Designing a nanobody against a bacterial MPN domain

The target is a bacterial MPN domain-containing protein, of which this sequence may be a single domain: MDTANALIERQIISIGTLNASLVHPREVFEPAIALRAAGIIAAHNHPSGNVEPSQDDLAITKRLAEAGKIMGIGLTDHVILGKNEFLSFKNKGLI

The binder is a 125-residue nanobody that starts as: QVQLQESGGGLVQAGGSLRLSCAASGRSISEFAIGWFRQAPGKEREFVAAILVRIGVTKYVDSVKGRFTISRDNSKNTVYLEMNSLKPEDTAVYYCGAVRDLARVRLRPSAFDYWGQGTQVTVSS

Co-folded model of the target and the binder:
Amino acid sequence: MDTANALIERQIISIGTLNASLVHPREVFEPAIALRAAGIIAAHNHPSGNVEPSQDDLAITKRLAEAGKIMGIGLTDHVILGKNEFLSFKNKGLI
Amino acid sequence: QVQLQESGGGLVQAGGSLRLSCAASGRSISEFAIGWFRQAPGKEREFVAAILVRIGVTKYVDSVKGRFTISRDNSKNTVYLEMNSLKPEDTAVYYCGAVRDLARVRLRPSAFDYWGQGTQVTVSS
Repeated sequence: MDTANALIERQIISIGTLNASLVHPREVFEPAIALRAAGIIAAHNHPSGNVEPSQDDLAITKRLAEAGKIMGIGLTDHVILGKNEFLSFKNKGLI
Repeated sequence: QVQLQESGGGLVQAGGSLRLSCAASGRSISEFAIGWFRQAPGKEREFVAAILVRIGVTKYVDSVKGRFTISRDNSKNTVYLEMNSLKPEDTAVYYCGAVRDLARVRLRPSAFDYWGQGTQVTVSS
């Protein structure tokens, strides 16, 4: 399983694919717009179980953050879900 | 700093359900990752489920996926573990643990700084 979603009241999460070049902001933000969410949280799995951010993870995070600024629906965090750990971009200072 | 108290354990027949509570005091649960761990007799404490409370992101050990649900209620400063379709192998003392350093949260007992005293869950066949 290489995707996971988490929902909180005013934060809607869209899960990117393993291939960040195929993840598009319109798909990620669509539920947030529909539900009038204040922001989004992106989360995804690494098949390896390793939570180290890839270059693709960094690139998609930047794209979602920029799209969120334009739309007024901020990227609150990006979380990588490993086998036995979480990594939070926000708490790591990567966003 | 934060004190954790588990409740809701008990004896239940296989196939039954229980809801565990992890009530926190001293600090808001939103500051933490909260995890449920369990320890069967003669075994090491093992990861069951965790939540990054502020944002609601969850993770489960494979053996409980689809049967257990971790959730939170910020107004009660409490994290829950809803356990359905219980099996005898779920028998253990269940502990909740908390950690504040959220940059990289490893889901093992040594990574958690605060612990409750545990609640016994016994599933009979």

The site centers on the target strand running from E85 to S88, with the loop before it, the helix after it and neighboring strands. The binder's CDR3 loop pairs with the backbone of target N84, F86 and S88, while its CDR2 loop lies against target V79 and F86.

All structures and outcomes here are predictions, with no experimental support. Numbering is sequential along each chain and follows no antibody scheme. Each trial mutates the best design so far and is compared with it.

Q: In trial 1, what do V57S, L102Y and V105D do?

A: The trio is computed to be strongly unfavorable, and no reliable pose emerges. Both binder valines had rested on target F86, and binder L102 on target N91. Polar side chains probably suit that aromatic ring poorly, aspartate especially, since burying a charge is costly.

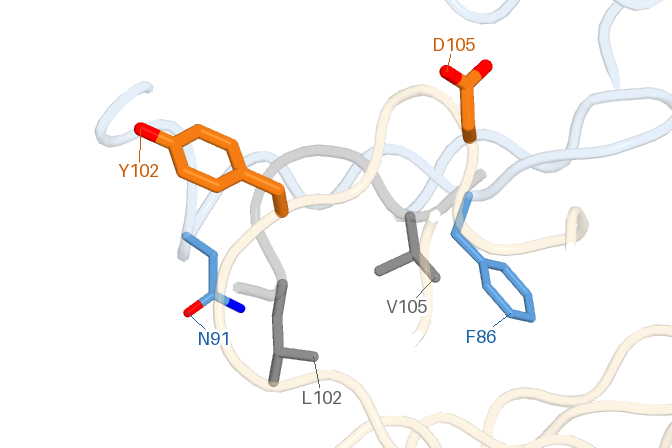
L102Y and V105D are overlaid on the earlier pose near F86 and N91, with old side chains gray, new ones orange and target residues blue. Dashes in these pictures mark polar contacts in a single prediction; the text follows the consensus of the predictions, so the two can differ.

Q: How does trial 2 fare with A50M, V105M and R106H?

A: It is computed to be unfavorable. Both methionines touch target F86 and the histidine hydrogen-bonds to target E85, but binder V57 and K59 lose F86, and binder L52 loses target V79. The longer side chains may displace their neighbors.

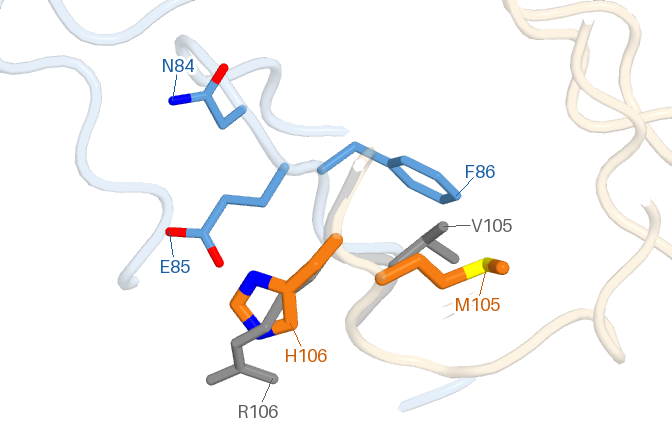
V105M and R106H are shown with target N84, E85 and F86.

Q: Trial 3 brings K59E and L102N. What follows?

A: The pair is computed to be unfavorable. Binder N102 makes a backbone hydrogen bond with target N91, but E59 keeps only target F86, giving up lysine's contact with K83 and its bond to the G82 backbone. Glutamate cannot donate such a bond, which may contribute.

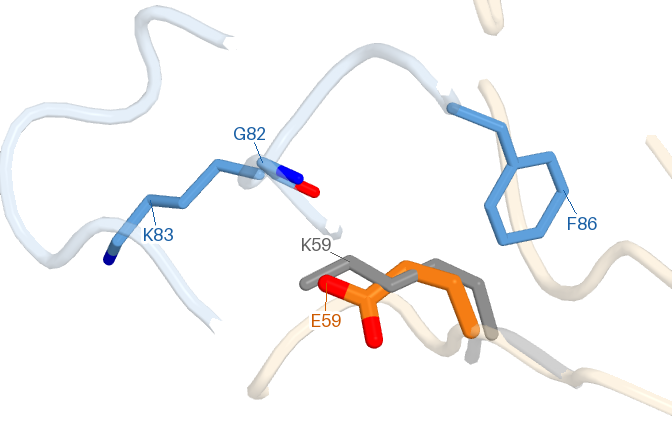
K59E appears beside target G82, K83 and F86.

Q: What comes of I55V and L107Y in trial 4?

A: The result is computed to be unfavorable, with an uncertain pose. Binder I55 had touched target I41 and D77, and binder L107 had fitted against target N84, E85 and F86. Valine may fall short, or tyrosine may be too bulky.

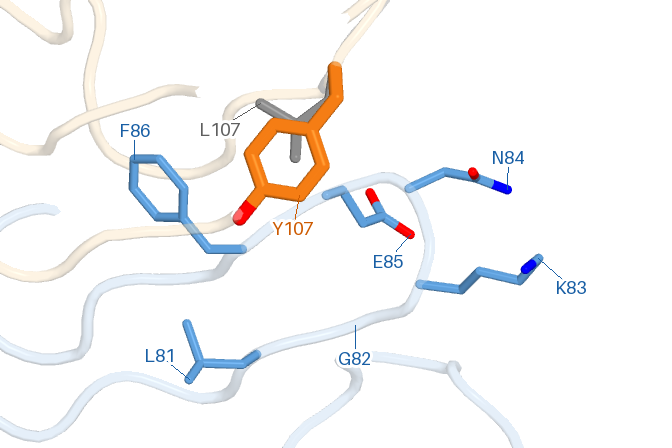
L107Y is shown with target L81 through F86.

Q: And R104H with L107K, in trial 5?

A: This combination is computed to be very unfavorable, leaving the binder without a dependable placement. Histidine, shorter and mostly neutral, is unlikely to reproduce binder R104's salt bridge with target E85, while lysine brings a charge toward target F86.

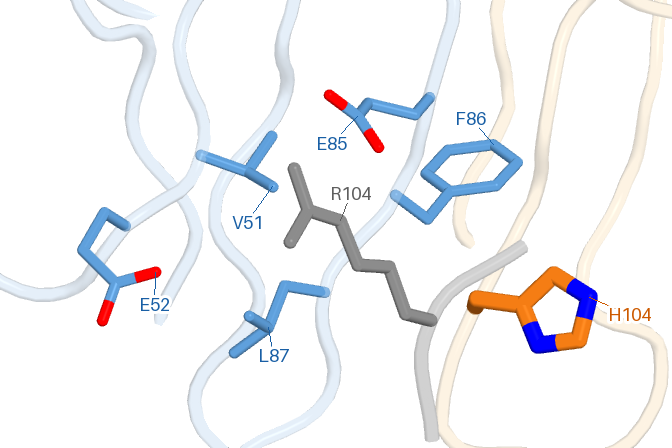
R104H is overlaid on the earlier pose near target V51, E52 and E85.

Q: Trial 6 combines G56D, L102I and R104I. How does it compare?

A: It is computed to be about neutral and is not kept. Binder D56 and I102 only graze the target. Binder I104 trades target V51 and the salt bridge for packing on E85 and L87, while binder R106 takes up a bridge with E85, perhaps compensating.

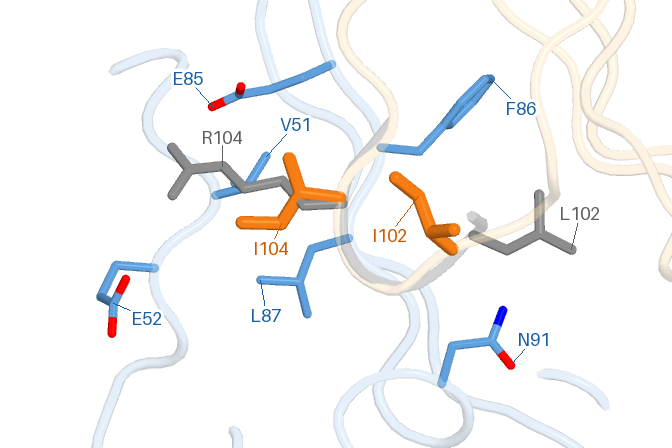
R104I and L102I are shown with target V51, E85, L87 and N91.

Q: What happens with L52F, R54L and L107K in trial 7?

A: The set is computed to be strongly unfavorable, and no pose can be trusted. Binder L52 had sat against target V79 and F86, where a rigid ring may not fit, and binder R54 had only brushed the target near D77. Lysine at 107 is again a suspect.

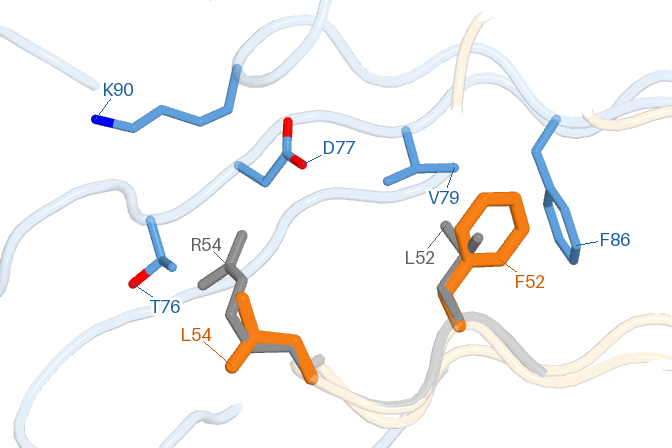
R54L and L52F are overlaid on the earlier pose near target D77, V79, F86 and K90.

Q: In trial 8, how do L52F and A103L fare?

A: They are computed to be highly unfavorable, with the docking unresolved. Binder A103 had paired with the backbone of target S88 while nestling against N91 and K92. Both mutations add bulk, so crowding at either spot is plausible.

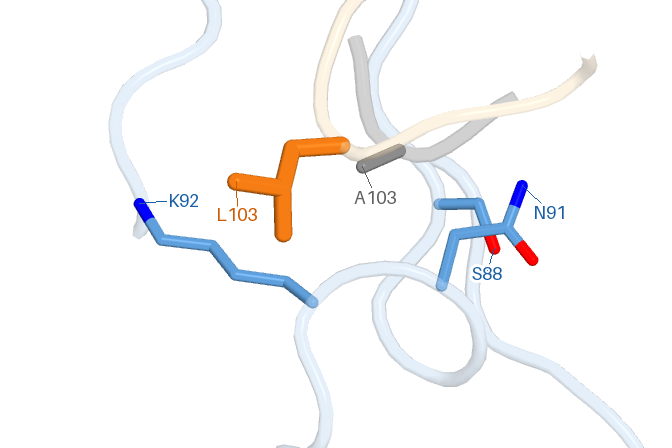
A103L appears with target S88, N91 and K92.

Q: Trial 9 has L102Y, V105A and L107Y. What is the result?

A: It is computed to be very unfavorable and yields no convincing pose. Alanine offers target F86 less surface than binder V105 did, and the tyrosines put large rings where leucines met target N91 and the N84 region. Any of these could disturb the strand pairing.

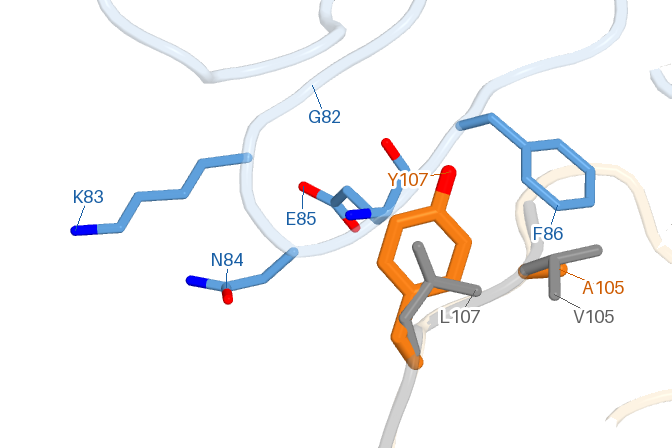
L107Y and V105A are shown along target G82 through F86.

Q: What about V105F, R106Y and L107I in trial 10?

A: Together they are computed to be unfavorable. Binder F105 and I107 preserve their backbone bonds, and Y106 leans on target E85. However, binder V57 shifts from target F86 to L81, and binder L102 loses target N91. As in trial 2, a larger residue at 105 may push V57 aside.

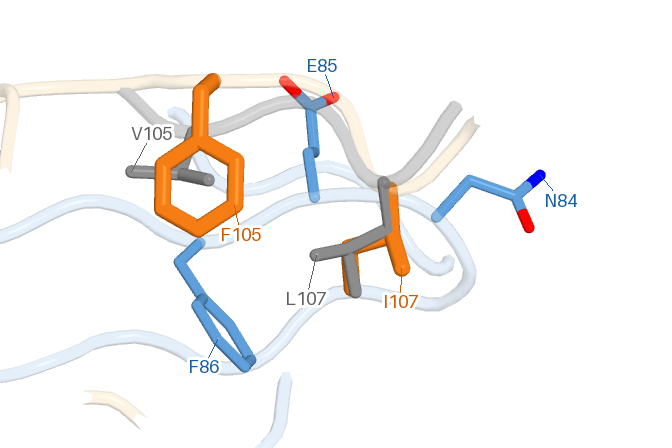
L107I and V105F appear with target N84, E85 and F86.

Q: How does trial 11 turn out with V57W and L107D?

A: The outcome is computed to be strongly unfavorable, with no credible pose. Tryptophan may overfill binder V57's place against target V79 and F86, and aspartate introduces a negative charge beside target E85.

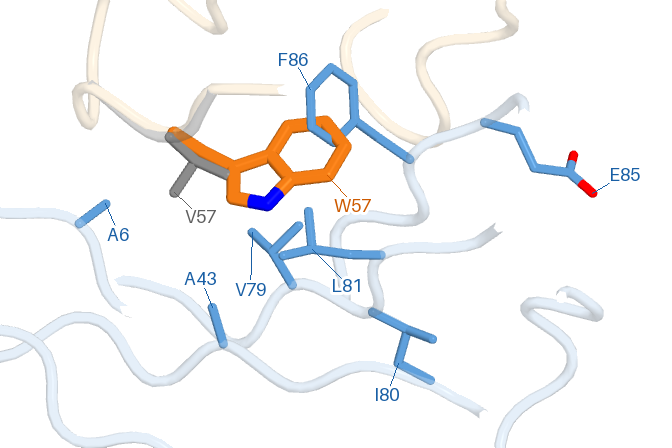
V57W is overlaid on the earlier pose near target V79, L81 and F86.

Q: What do D101E and L107V do in trial 12?

A: The pair is computed to be favorable, and both are carried forward. Binder V107 keeps the backbone bond to target N84 and the packing on N84 and F86, but releases E85. Binder K59 now also touches N84, and position 101 has no stable contact before or after. Valine suits strands and may fit more neatly, though the contacts do not clearly explain the gain.

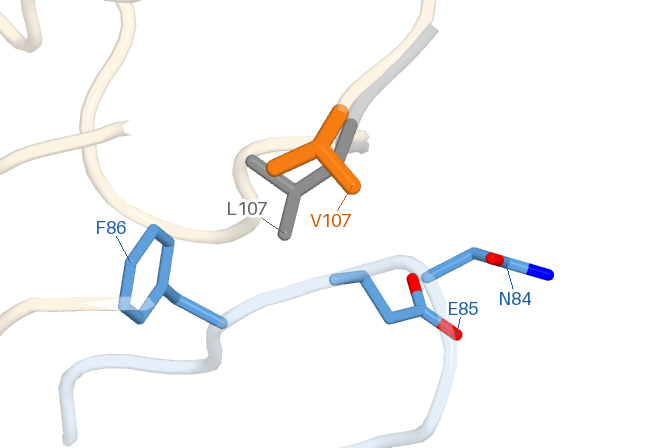
L107V is shown beside target N84, E85 and F86.

Q: Trial 13 makes L52N, R104T and R106Q. What is the effect?

A: It is computed to be very unfavorable, and the pose becomes unreliable. Asparagine puts a polar group against target V79 and F86. Both arginines near target E85 also go, including binder R104, which bridges to E52 and E85 in the best design so far.

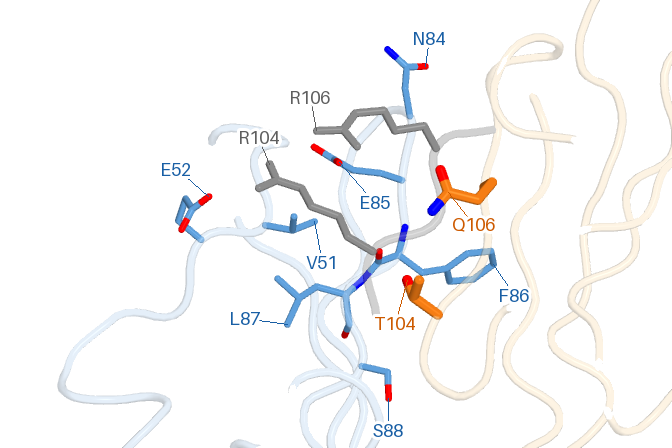
R104T and R106Q are overlaid on the earlier pose near target V51, E52 and E85.

Q: What follows from S28T, F32Y and K59M in trial 14?

A: This set is computed to be favorable, and all three stay. Binder K59 had hydrogen-bonded to the backbone of target G82 and K83, whereas M59 lies across L81, N84, E85 and F86. A flexible nonpolar chain plausibly suits this patch. The CDR1 positions 28 and 32 make no lasting target contact, but an indirect contribution remains possible.

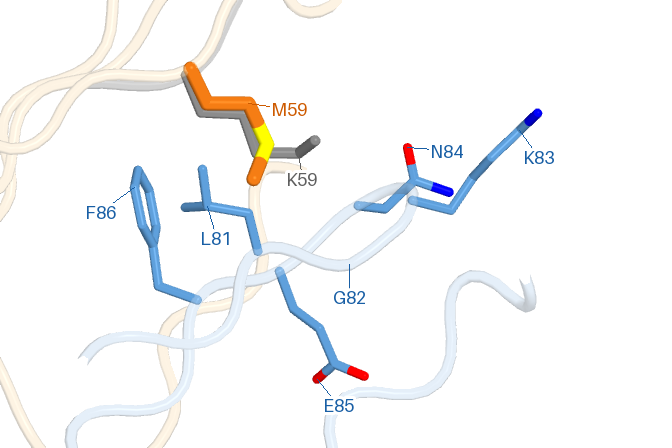
K59M appears with target L81 through F86.

Q: How do V57Y and T58M fare in trial 15?

A: They are computed to be strongly unfavorable, giving no trustworthy pose. Binder T58 had only skimmed target L81 and F86, while binder V57 sat against V79 and F86. As with tryptophan, a large ring at 57 may lack room.

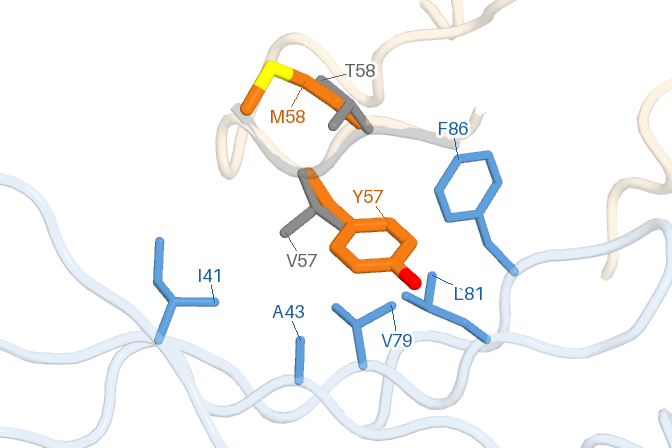
V57Y and T58M are overlaid on the earlier pose near target V79, L81 and F86.

Q: Trial 16 introduces L102S and R104Y. What is the outcome?

A: The change is computed to be favorable, and both mutations are kept. Binder position 102 has little contact either way. Binder Y104 gives up arginine's salt bridges but packs against target V51, E52, E85, L87 and K92, and hydrogen-bonds to E52 and K92. A ring with a polar tip seems well matched to this mixed surface.

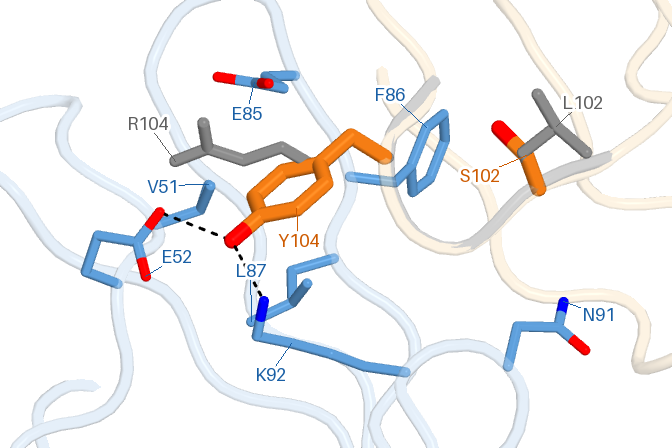
R104Y and L102S are shown with target V51, E52, L87, N91 and K92.

Q: In trial 17, what happens on reversing two earlier mutations with M59K and Y104R?

A: The reversal is computed to be unfavorable. Binder K59 regains its bonds to the target backbone and R104 its bridge to target E85, but their contacts with target L81, E52, L87 and K92 disappear, and binder L52 loses target V79. This supports M59 and Y104 as a pair without separating them.

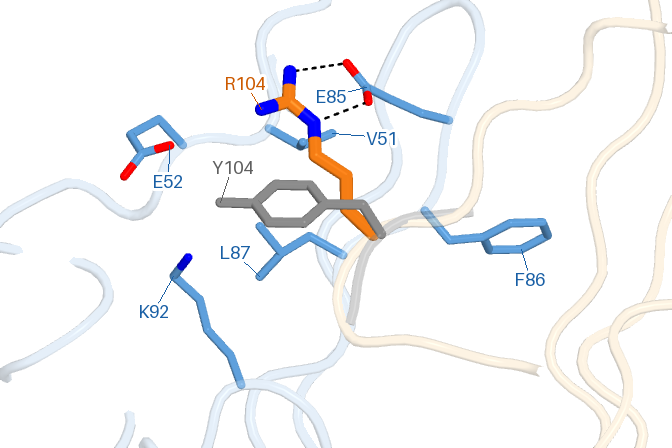
Y104R appears with target V51, E52, E85, L87 and K92.

Q: What do R54A, E101Q and Y104N bring in trial 18?

A: The trio is computed to be unfavorable. In the best design so far, binder R54 forms a salt bridge with target D77 and a hydrogen bond with S88; alanine instead makes a backbone bond with target R10. Binder N104 reaches only target E85. Binder Q101 keeps the bond to target N91 and removes a like charge near D77, apparently too little to offset the losses.

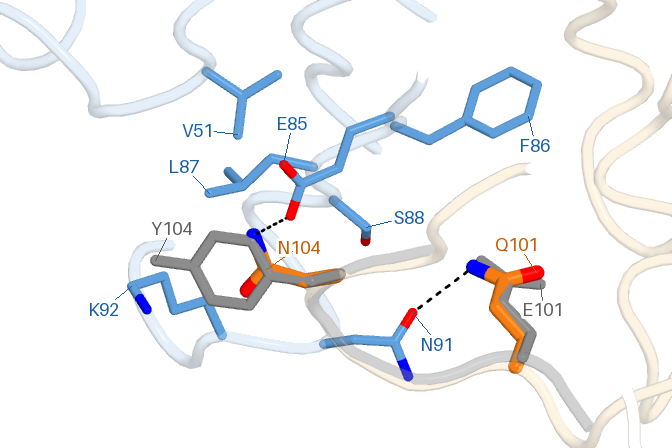
Y104N and E101Q are shown with target E85, L87, N91 and K92.

Q: How does trial 19 fare with L52F and S102E?

A: It is computed to be highly unfavorable. Binder E102 makes a backbone hydrogen bond with target N91, but F52 touches target F86 without reaching V79, and binder A50 and V57 both lose F86. The ring probably crowds this cluster, although L52F is never tested alone.

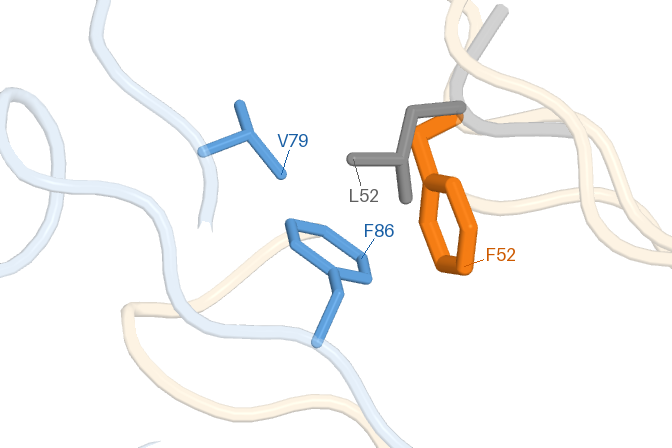
L52F is shown against target V79 and F86.

The best design overall comes from trial 16 and carries S28T, F32Y, K59M, D101E, L102S, R104Y and L107V. Its interface is modelled with confidence and is computed to be far more favorable than the starting one.

Its sequence is: QVQLQESGGGLVQAGGSLRLSCAASGRTISEYAIGWFRQAPGKEREFVAAILVRIGVTMYVDSVKGRFTISRDNSKNTVYLEMNSLKPEDTAVYYCGAVRESAYVRVRPSAFDYWGQGTQVTVSS

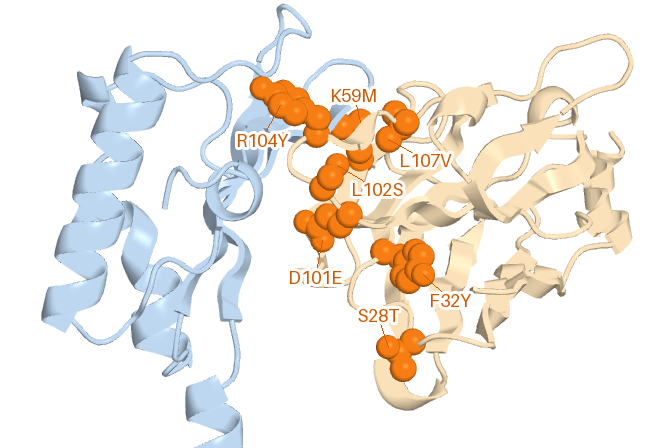
The final complex shows the target in pale blue and the binder in pale orange, with side chains that differ from the start as orange spheres.

What does this target want from a binder? Since mutations always came in groups, preferences at single positions are inferences. The predictions favor a CDR3 whose positions 103, 105 and 107 pair with the backbone of target S88, F86 and N84, using compact side chains: alanine, valine and valine. Around target V79 and F86 they favor a nonpolar cluster of binder A50, L52 and V57, extended toward target L81 by M59, with binder I55 against target I41.

On the more polar parts of the site, they favor binder Y104 reaching target E52 and K92 across V51 and L87, and the best design pairs binder R54 with target D77 and binder R106 with target E85. The predictions argue against rings or polar residues at binder 52 and 57, added bulk at 50, 103 and 105, and charges or tyrosine at 107.